# Recognition of a DUF982 protein by an antibody Fv

The target was a DUF982 domain-containing protein from Mesorhizobium, or possibly one domain of it.

Target sequence: MTKKSFGRPVPILVGLGFPRHVENIWQAYDVLNEWPSRGPAHKAAFDACRAGLADEVDAETVRAAFEAFARKAGILAHDVAAEIPAGTNPTAVRDVG

Starting antibody Fv: VH: QLQLQESGPGLVKPSETLTLTCTVSGGSISTRGQLWVWIRQPPGKGLEWIGHIDSSGSANYNPSLKSRVTVSVDTSKNQFSLKLNSVAATDTALYYCARFRIGPRSGAEYIWGQGTLVTVSS VL: QSALTQPASVSGSPGQSITISCTGTSSDSELYSHISWYQQHPGKAPELMIYKDSERPSGVSDRFSGSKSGNTASLTISGLQAEDEADYYCSSYLLDGHEVFGGGTKLTVL

In silico complex, binder last:
Amino acid sequence: MTKKSFGRPVPILVGLGFPRHVENIWQAYDVLNEWPSRGPAHKAAFDACRAGLADEVDAETVRAAFEAFARKAGILAHDVAAEIPAGTNPTAVRDVG
Amino acid sequence: QLQLQESGPGLVKPSETLTLTCTVSGGSISTRGQLWVWIRQPPGKGLEWIGHIDSSGSANYNPSLKSRVTVSVDTSKNQFSLKLNSVAATDTALYYCARFRIGPRSGAEYIWGQGTLVTVSS
Amino acid sequence: QSALTQPASVSGSPGQSITISCTGTSSDSELYSHISWYQQHPGKAPELMIYKDSERPSGVSDRFSGSKSGNTASLTISGLQAEDEADYYCSSYLLDGHEVFGGGTKLTVL
Repeated sequence: MTKKSFGRPVPILVGLGFPRHVENIWQAYDVLNEWPSRGPAHKAAFDACRAGLADEVDAETVRAAFEAFARKAGILAHDVAAEIPAGTNPTAVRDVG
Repeated sequence: QLQLQESGPGLVKPSETLTLTCTVSGGSISTRGQLWVWIRQPPGKGLEWIGHIDSSGSANYNPSLKSRVTVSVDTSKNQFSLKLNSVAATDTALYYCARFRIGPRSGAEYIWGQGTLVTVSS
Repeated sequence: QSALTQPASVSGSPGQSITISCTGTSSDSELYSHISWYQQHPGKAPELMIYKDSERPSGVSDRFSGSKSGNTASLTISGLQAEDEADYYCSSYLLDGHEVFGGGTKLTVL
């Protein structure tokens, strides 16, 4: 009966910069399964997803590993958005996500 | 080879509803990691994003239009549609449907339809 | 109003370099991600020239380059040619998933 949804989505940028809100372990697994490069951060996140789907770790453990992968891959939306000028409101990002 | 083709009326009277359909061929509208998009361009003016929808029916709309606009998907016909209510002369535009890939393997891919001109006139 | 501001027009002579700016003018409630640039010739659909701020799709000339610094993205066209005369649009996605386009810039080659 282990929860598979994240307490907060992980917003990543894909394609031309479209924000995809990764909301659960299945969605995180899908992103990792499609990812072209398979370095250590990818493996750690992939293994975490498999463990979460097997009820061996909780969803927040998986979220942390997936967020670390997204940060390493340079696709974590908040990291990219931090390069946007002061006219942009970070509060709006939190309200949407 | 994925292709998109807009269809619908070229002329609509003010206050009526504009309905456009985009037919997808050479690929499935149900494929994950894609957005099905409507964009318009008034004559001599810039591009305006109207909205998009994914294969699950999750939609997002331009805030300036959201009170009048609906985008929908019909997977059985491999089509997606635009409905714009209560049209006015300012809704006269070239309407494009498009496909945007949002999967992590996506490069820079935006496939556009050829566009269809819609004139709002008495 | 567009949340991305572009000059209405720019011009240059053949062989020169020109730069088209795209500046975020959004309210404090909006956030922009990567910037894309589109070229549109009359009667044709837009064509992607730059994505992820500075990346070129396969088949796009290296005369086209993109950059982003702070609130402003720039498209630079070097070695200006007659066929570069077109309308140019910047574009981005907001974090709520909707797309914005700049107002467009008409490039005239003199």

The site comprised a largely nonpolar stretch of strand and loop from L13 to H21, flanked by helices bearing D30 and E34, and V80 and A81. Target residues carry no prefix, whereas H: and L: mark the binder's heavy and light chains, each numbered sequentially. All structures and effects came from computation, none from experiment.

## H:P104->V

The first mutant placed valine in CDR-H3, where H:P104 rested against E34 and W35. It underperformed the parent sequence in silico and was dropped. No reliable pose emerged to explain the loss, although the loop may have needed proline's rigidity in this background.

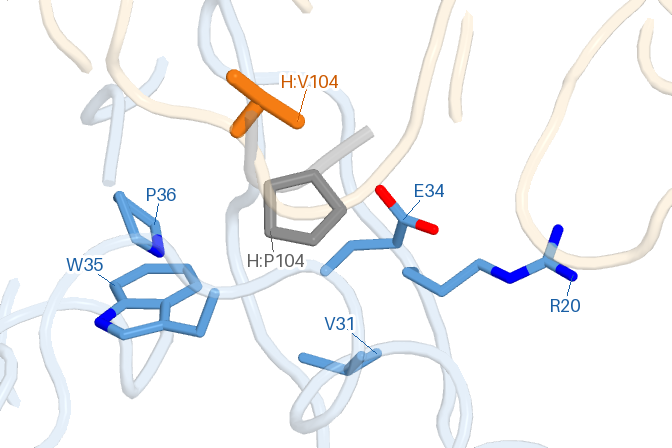
H:P104->V near V31, E34 and W35, with the old side chain gray, the new one orange and target residues blue. Dashes in these pictures mark polar contacts in a single prediction; a bond that most other predictions lack is treated as absent in the text.

## L:K52->Y

L:K52 in CDR-L2, which only grazed G15, became tyrosine. Predicted affinity was lower, and lysine stayed. The mutant could not be placed with confidence, and so faint an original contact left it unclear whether lost charge or added bulk mattered.

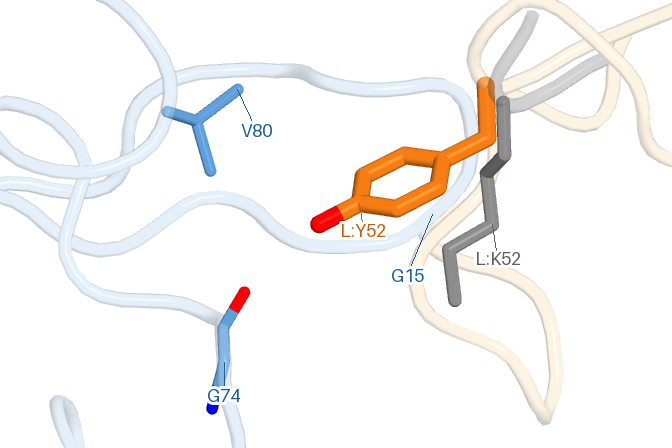
L:K52->Y laid onto the parent pose, with G15, G74 and V80.

## H:H52->F

Phenylalanine replaced H:H52, a CDR-H2 residue lying against F18. The mutant underperformed in silico and was set aside. Its binding geometry was uncertain, but the smaller, polar imidazole may have fitted this position better than a phenyl ring.

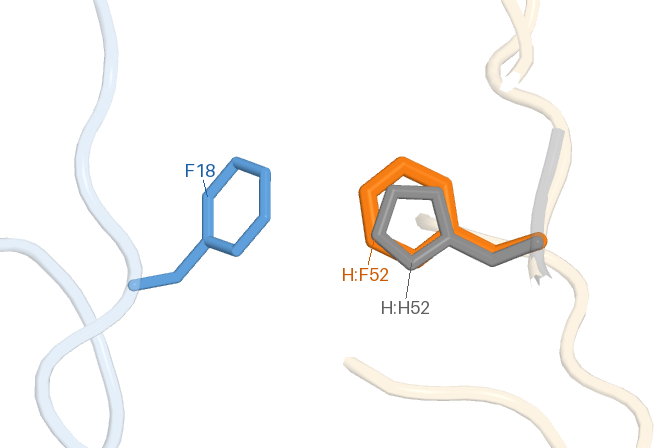
H:H52->F superimposed on the parent pose beside F18.

## L:L31->M

In CDR-L1, L:L31 contacted A81 and was exchanged for methionine. This lowered predicted affinity, so leucine was retained. Both side chains are nonpolar and similar in size, and without a dependable pose the result went unexplained.

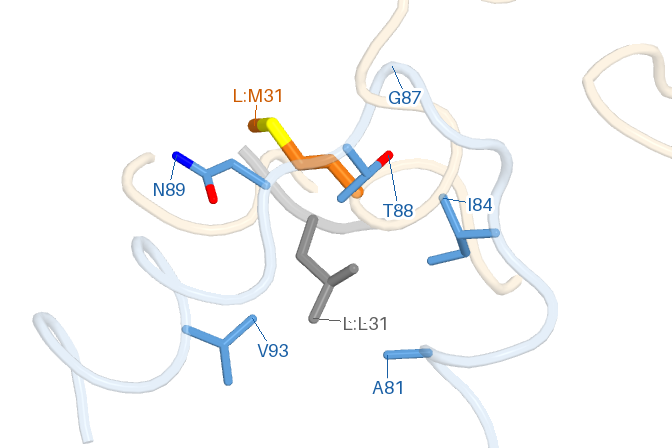
L:L31->M laid onto the parent pose, with target residues including A81 and I84.

## H:I102->S

Serine was substituted for H:I102, which leaned on F18 from CDR-H3. The parent sequence outperformed this mutant in silico and was kept. No convincing complex was obtained. A short hydroxyl side chain probably could not cover the aromatic ring as isoleucine had.

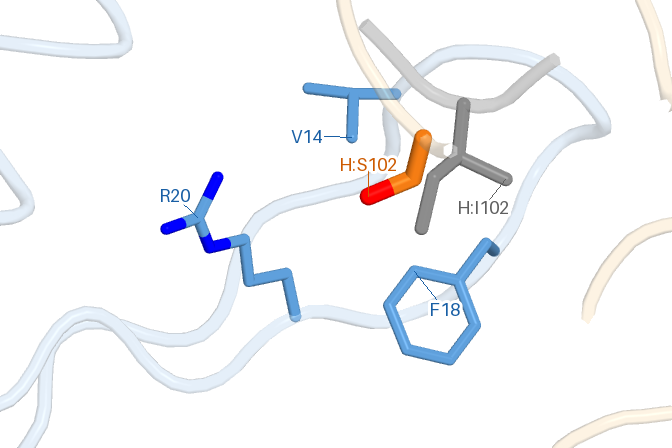
H:I102->S with V14, F18 and R20.

## H:G33->Y

H:G33 in CDR-H1, which had no consistent target contact, was changed to tyrosine. Predicted affinity was higher, and the mutant became the parent sequence. The tyrosine lay against R20 and E34 and hydrogen-bonded to E34, while the pose shifted and H:F100 lost its contact with L16. The gain plausibly came from reaching new surface, since tyrosine can cover the aliphatic stems of charged residues while offering a polar tip.

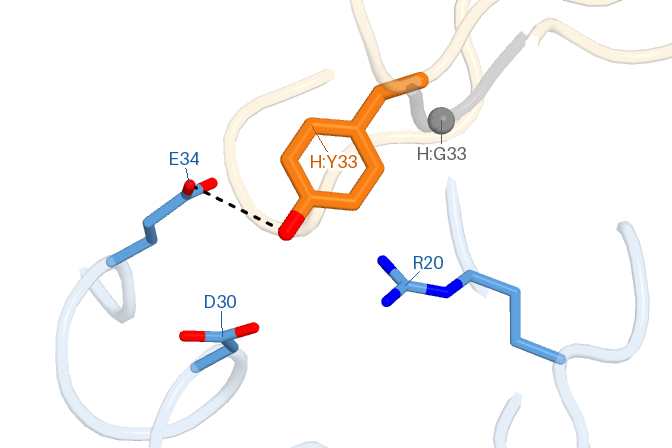
H:G33->Y with R20, D30 and E34.

## L:S29->D

Aspartate introduced a negative charge at L:S29, a CDR-L1 position without a steady partner on the target. Predicted affinity was essentially unchanged, and serine remained. Although the pose moved, aspartate found no partner either, which probably explained its lack of effect.

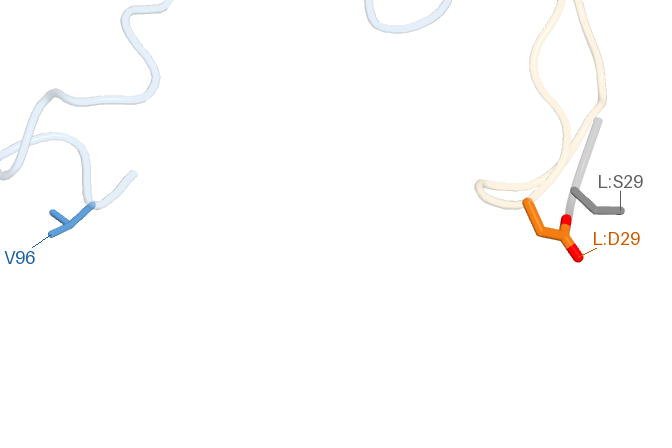
L:S29->D with the target's V96.

## L:L31->Q

L:L31, now only brushing A81, was replaced by polar glutamine. The mutant performed on a par with the parent sequence in silico and was not adopted. In a shifted pose, glutamine touched A81 just as lightly, suggesting that little hydrophobic contact was at stake.

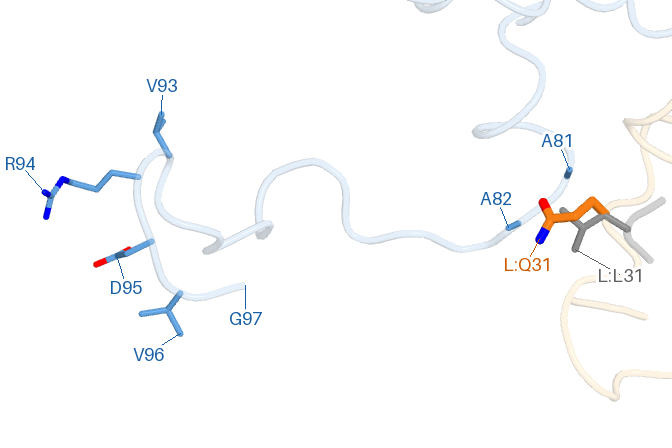
L:L31->Q with A81, A82 and the target's V93 to G97.

## L:L31->P

The same leucine, with its marginal contact to A81, was next changed to proline. Predicted affinity stayed about level, and the parent sequence stood. The pose adjusted and proline settled against A81, but the closer contact brought no evident benefit.

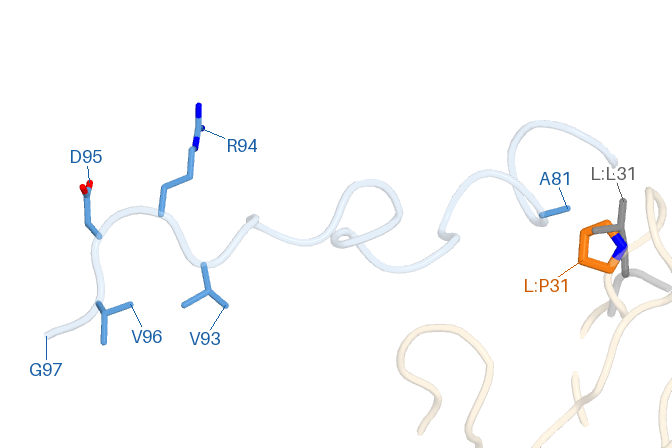
L:L31->P with A81 and the target's V93 to G97.

## L:Y93->R

L:Y93 in CDR-L3 lay across G17, F18 and P19 and was mutated to arginine. Predicted affinity was far lower, and the mutation was discarded. No trustworthy pose remained. A flexible, charged side chain was probably a poor substitute for a ring spread over this nonpolar patch.

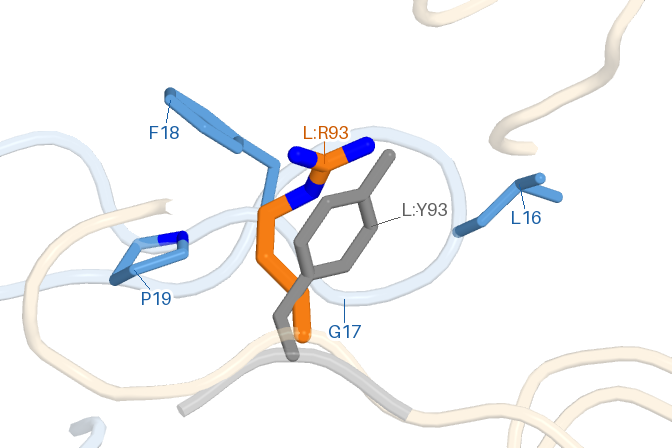
L:Y93->R laid onto the parent pose, with L16, G17, F18 and P19.

## L:G97->I

Isoleucine replaced L:G97, a CDR-L3 residue at the fringe of F18 and P19. The mutant underperformed by a wide margin in silico, so glycine was kept. The complex could not be modelled confidently. A branched side chain may have crowded the interface, or the loop may have required a backbone conformation suited to glycine.

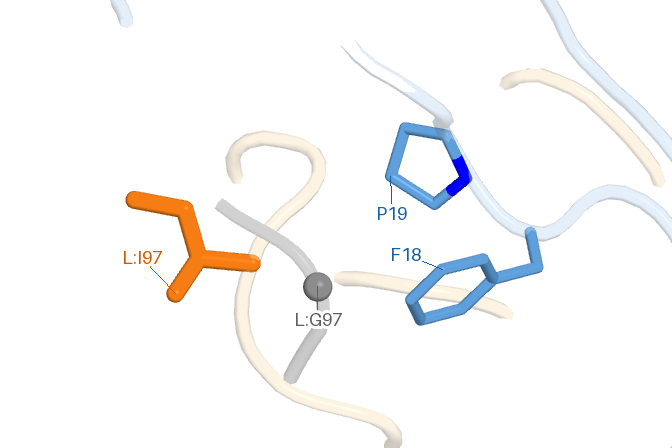
L:G97->I superimposed on the parent pose beside F18 and P19.

## H:F100->I

H:F100 in CDR-H3, without a steady target contact since parting from L16, became isoleucine. This mutant outperformed the parent sequence in silico and succeeded it, carrying H:Y33 along. The pose shifted, yet isoleucine made no consistent contact either, so direct interactions did not explain the gain. The smaller residue may have changed how the loop was seated.

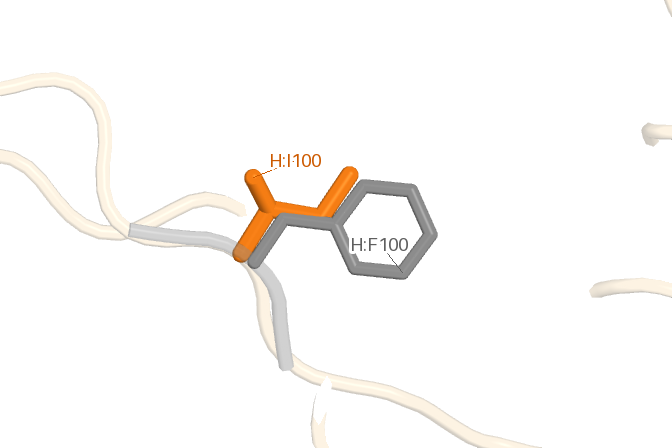
H:F100->I with the old binder laid onto the new pose and no target residue near enough to draw.

## H:A108->P

Proline was introduced at H:A108, which skimmed L16 from CDR-H3. There was no appreciable change in predicted affinity, and alanine stayed. Despite a shift in pose, the contact with L16 remained slight, and the loop appeared to tolerate the added constraint.

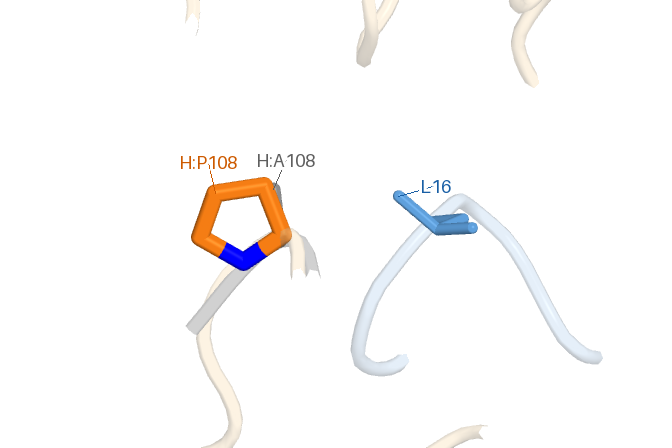
H:A108->P beside L16, with the old binder laid onto the new pose.

## L:L31->R

In the current parent sequence L:L31 again sat against A81, and it was changed to arginine. The two sequences performed comparably in silico, and leucine was retained. Arginine kept the A81 contact in an altered pose, perhaps using its aliphatic stem while leaving its charge in solvent.

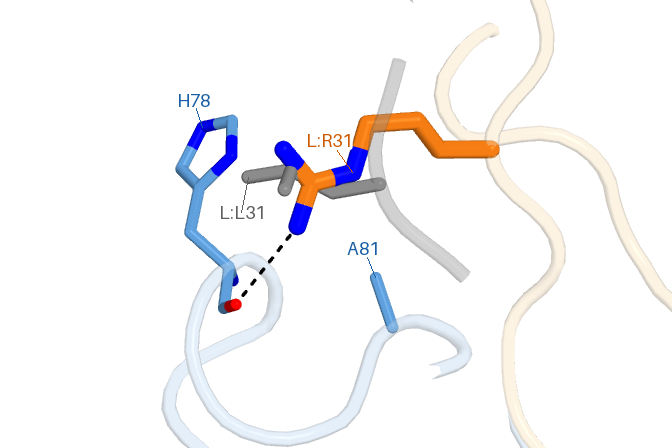
L:L31->R with H78 and A81.

## L:Y93->F

Phenylalanine removed only the hydroxyl of L:Y93, the residue covering G17, F18 and P19. Predicted affinity was much the same, and the mutation was not carried forward. The ring preserved those contacts as the pose moved, and L:L95 gained one with A77. Set beside the arginine mutant, this suggested that the ring mattered and the hydroxyl was dispensable.

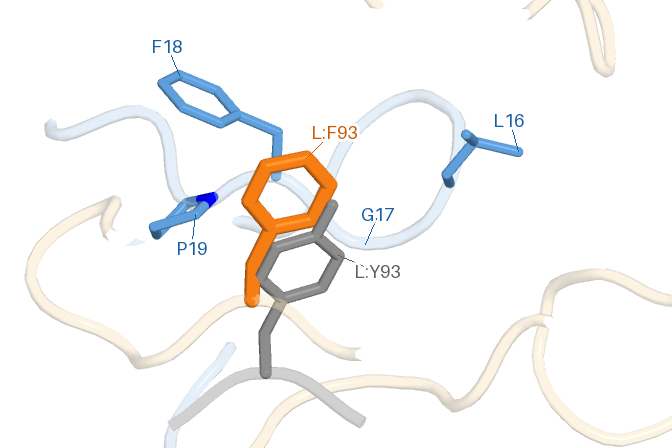
L:Y93->F with L16, G17, F18 and P19.

## H:P104->V with H:Y33 and H:I100 present

Valine again replaced H:P104, which by now contacted V31 as well as E34 and W35. This time predicted affinity was higher, and the mutant became the parent sequence. Valine met the same target residues, while the pose shifted and L:S33 ceased to pack against G17. The contacts did not account for the reversal. The intervening mutations may have positioned the loop to suit a branched side chain, although their separate roles in this were not tested.

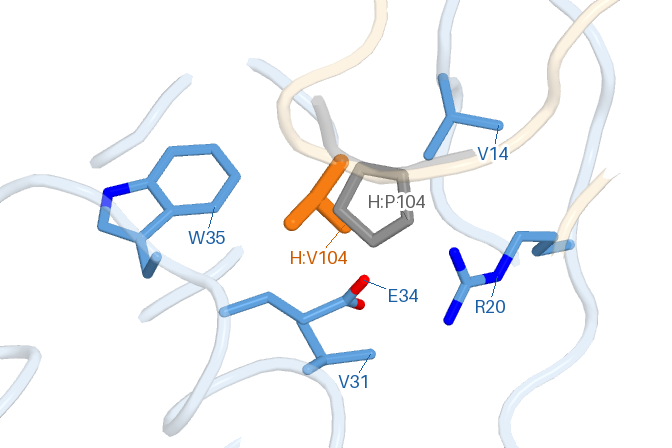
H:P104->V with V14, R20, V31, E34 and W35.

## L:Y51->R

The framework residue L:Y51, which rested on L16, was exchanged for arginine. The mutant greatly underperformed in silico, and tyrosine was kept. No reliable binding mode was found. The likely cost was replacing an aromatic face with a charge beside a hydrophobic side chain.

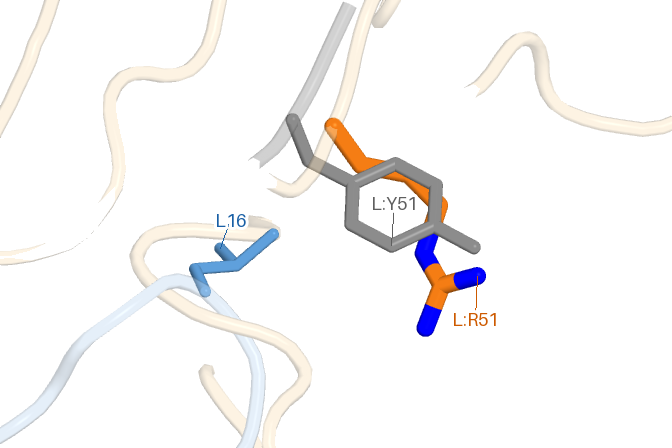
L:Y51->R laid onto the parent pose beside L16.

## The resulting design and the target's preferences

The best design combined H:G33->Y, H:F100->I and H:P104->V with the original light chain. It far outperformed the starting Fv in silico, and its interface was modelled with moderate confidence.

Final sequence: VH: QLQLQESGPGLVKPSETLTLTCTVSGGSISTRYQLWVWIRQPPGKGLEWIGHIDSSGSANYNPSLKSRVTVSVDTSKNQFSLKLNSVAATDTALYYCARIRIGVRSGAEYIWGQGTLVTVSS VL: QSALTQPASVSGSPGQSITISCTGTSSDSELYSHISWYQQHPGKAPELMIYKDSERPSGVSDRFSGSKSGNTASLTISGLQAEDEADYYCSSYLLDGHEVFGGGTKLTVL

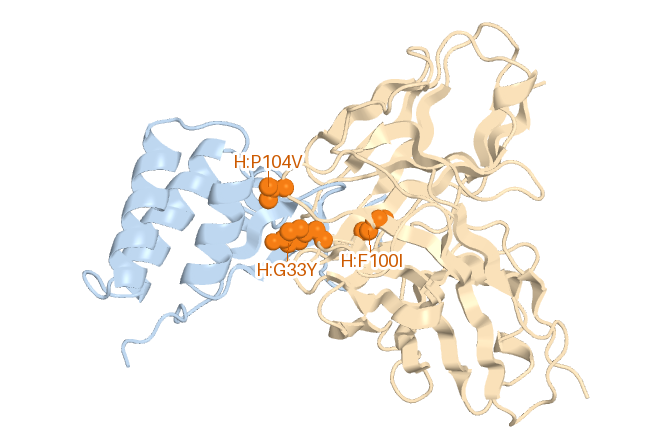
The whole final complex, with the target pale blue, the binder pale orange and side chains that differ from the start as orange spheres.

The predictions favored nonpolar and aromatic cover for the target's V14 to P19. H:L35 and H:I102 met F18, while H:Y110, L:L48 and L:Y51 gathered around L16. At L:Y93, either tyrosine or phenylalanine served to span G17 to P19. Hydrogen bonds involving the backbone accompanied this packing, from H:I102 to R20, L:S33 to G17 and L:L95 to H21.

Around the acidic helix, the favored arrangement paired H:R32 with D30 in a salt bridge and set H:R105 against E34. Tyrosine was preferred to glycine at H:Y33, where the final model retained the contact with R20 but not the hydrogen bond to E34. Isoleucine was preferred to phenylalanine at H:I100 without steadily touching the target, and H:V104 was favored against V31, E34 and W35 only in the background containing those changes. On the other flank, L:Y32 covered A81 and I84 and L:H34 met V80, whereas no replacement tried at L:L31 improved predicted affinity.

The predictions argued most strongly against arginine in place of L:Y51 or L:Y93, and against a bulky residue such as isoleucine at L:G97. In the starting background, they also disfavored serine at H:I102, phenylalanine at H:H52, tyrosine at L:K52 and methionine at L:L31.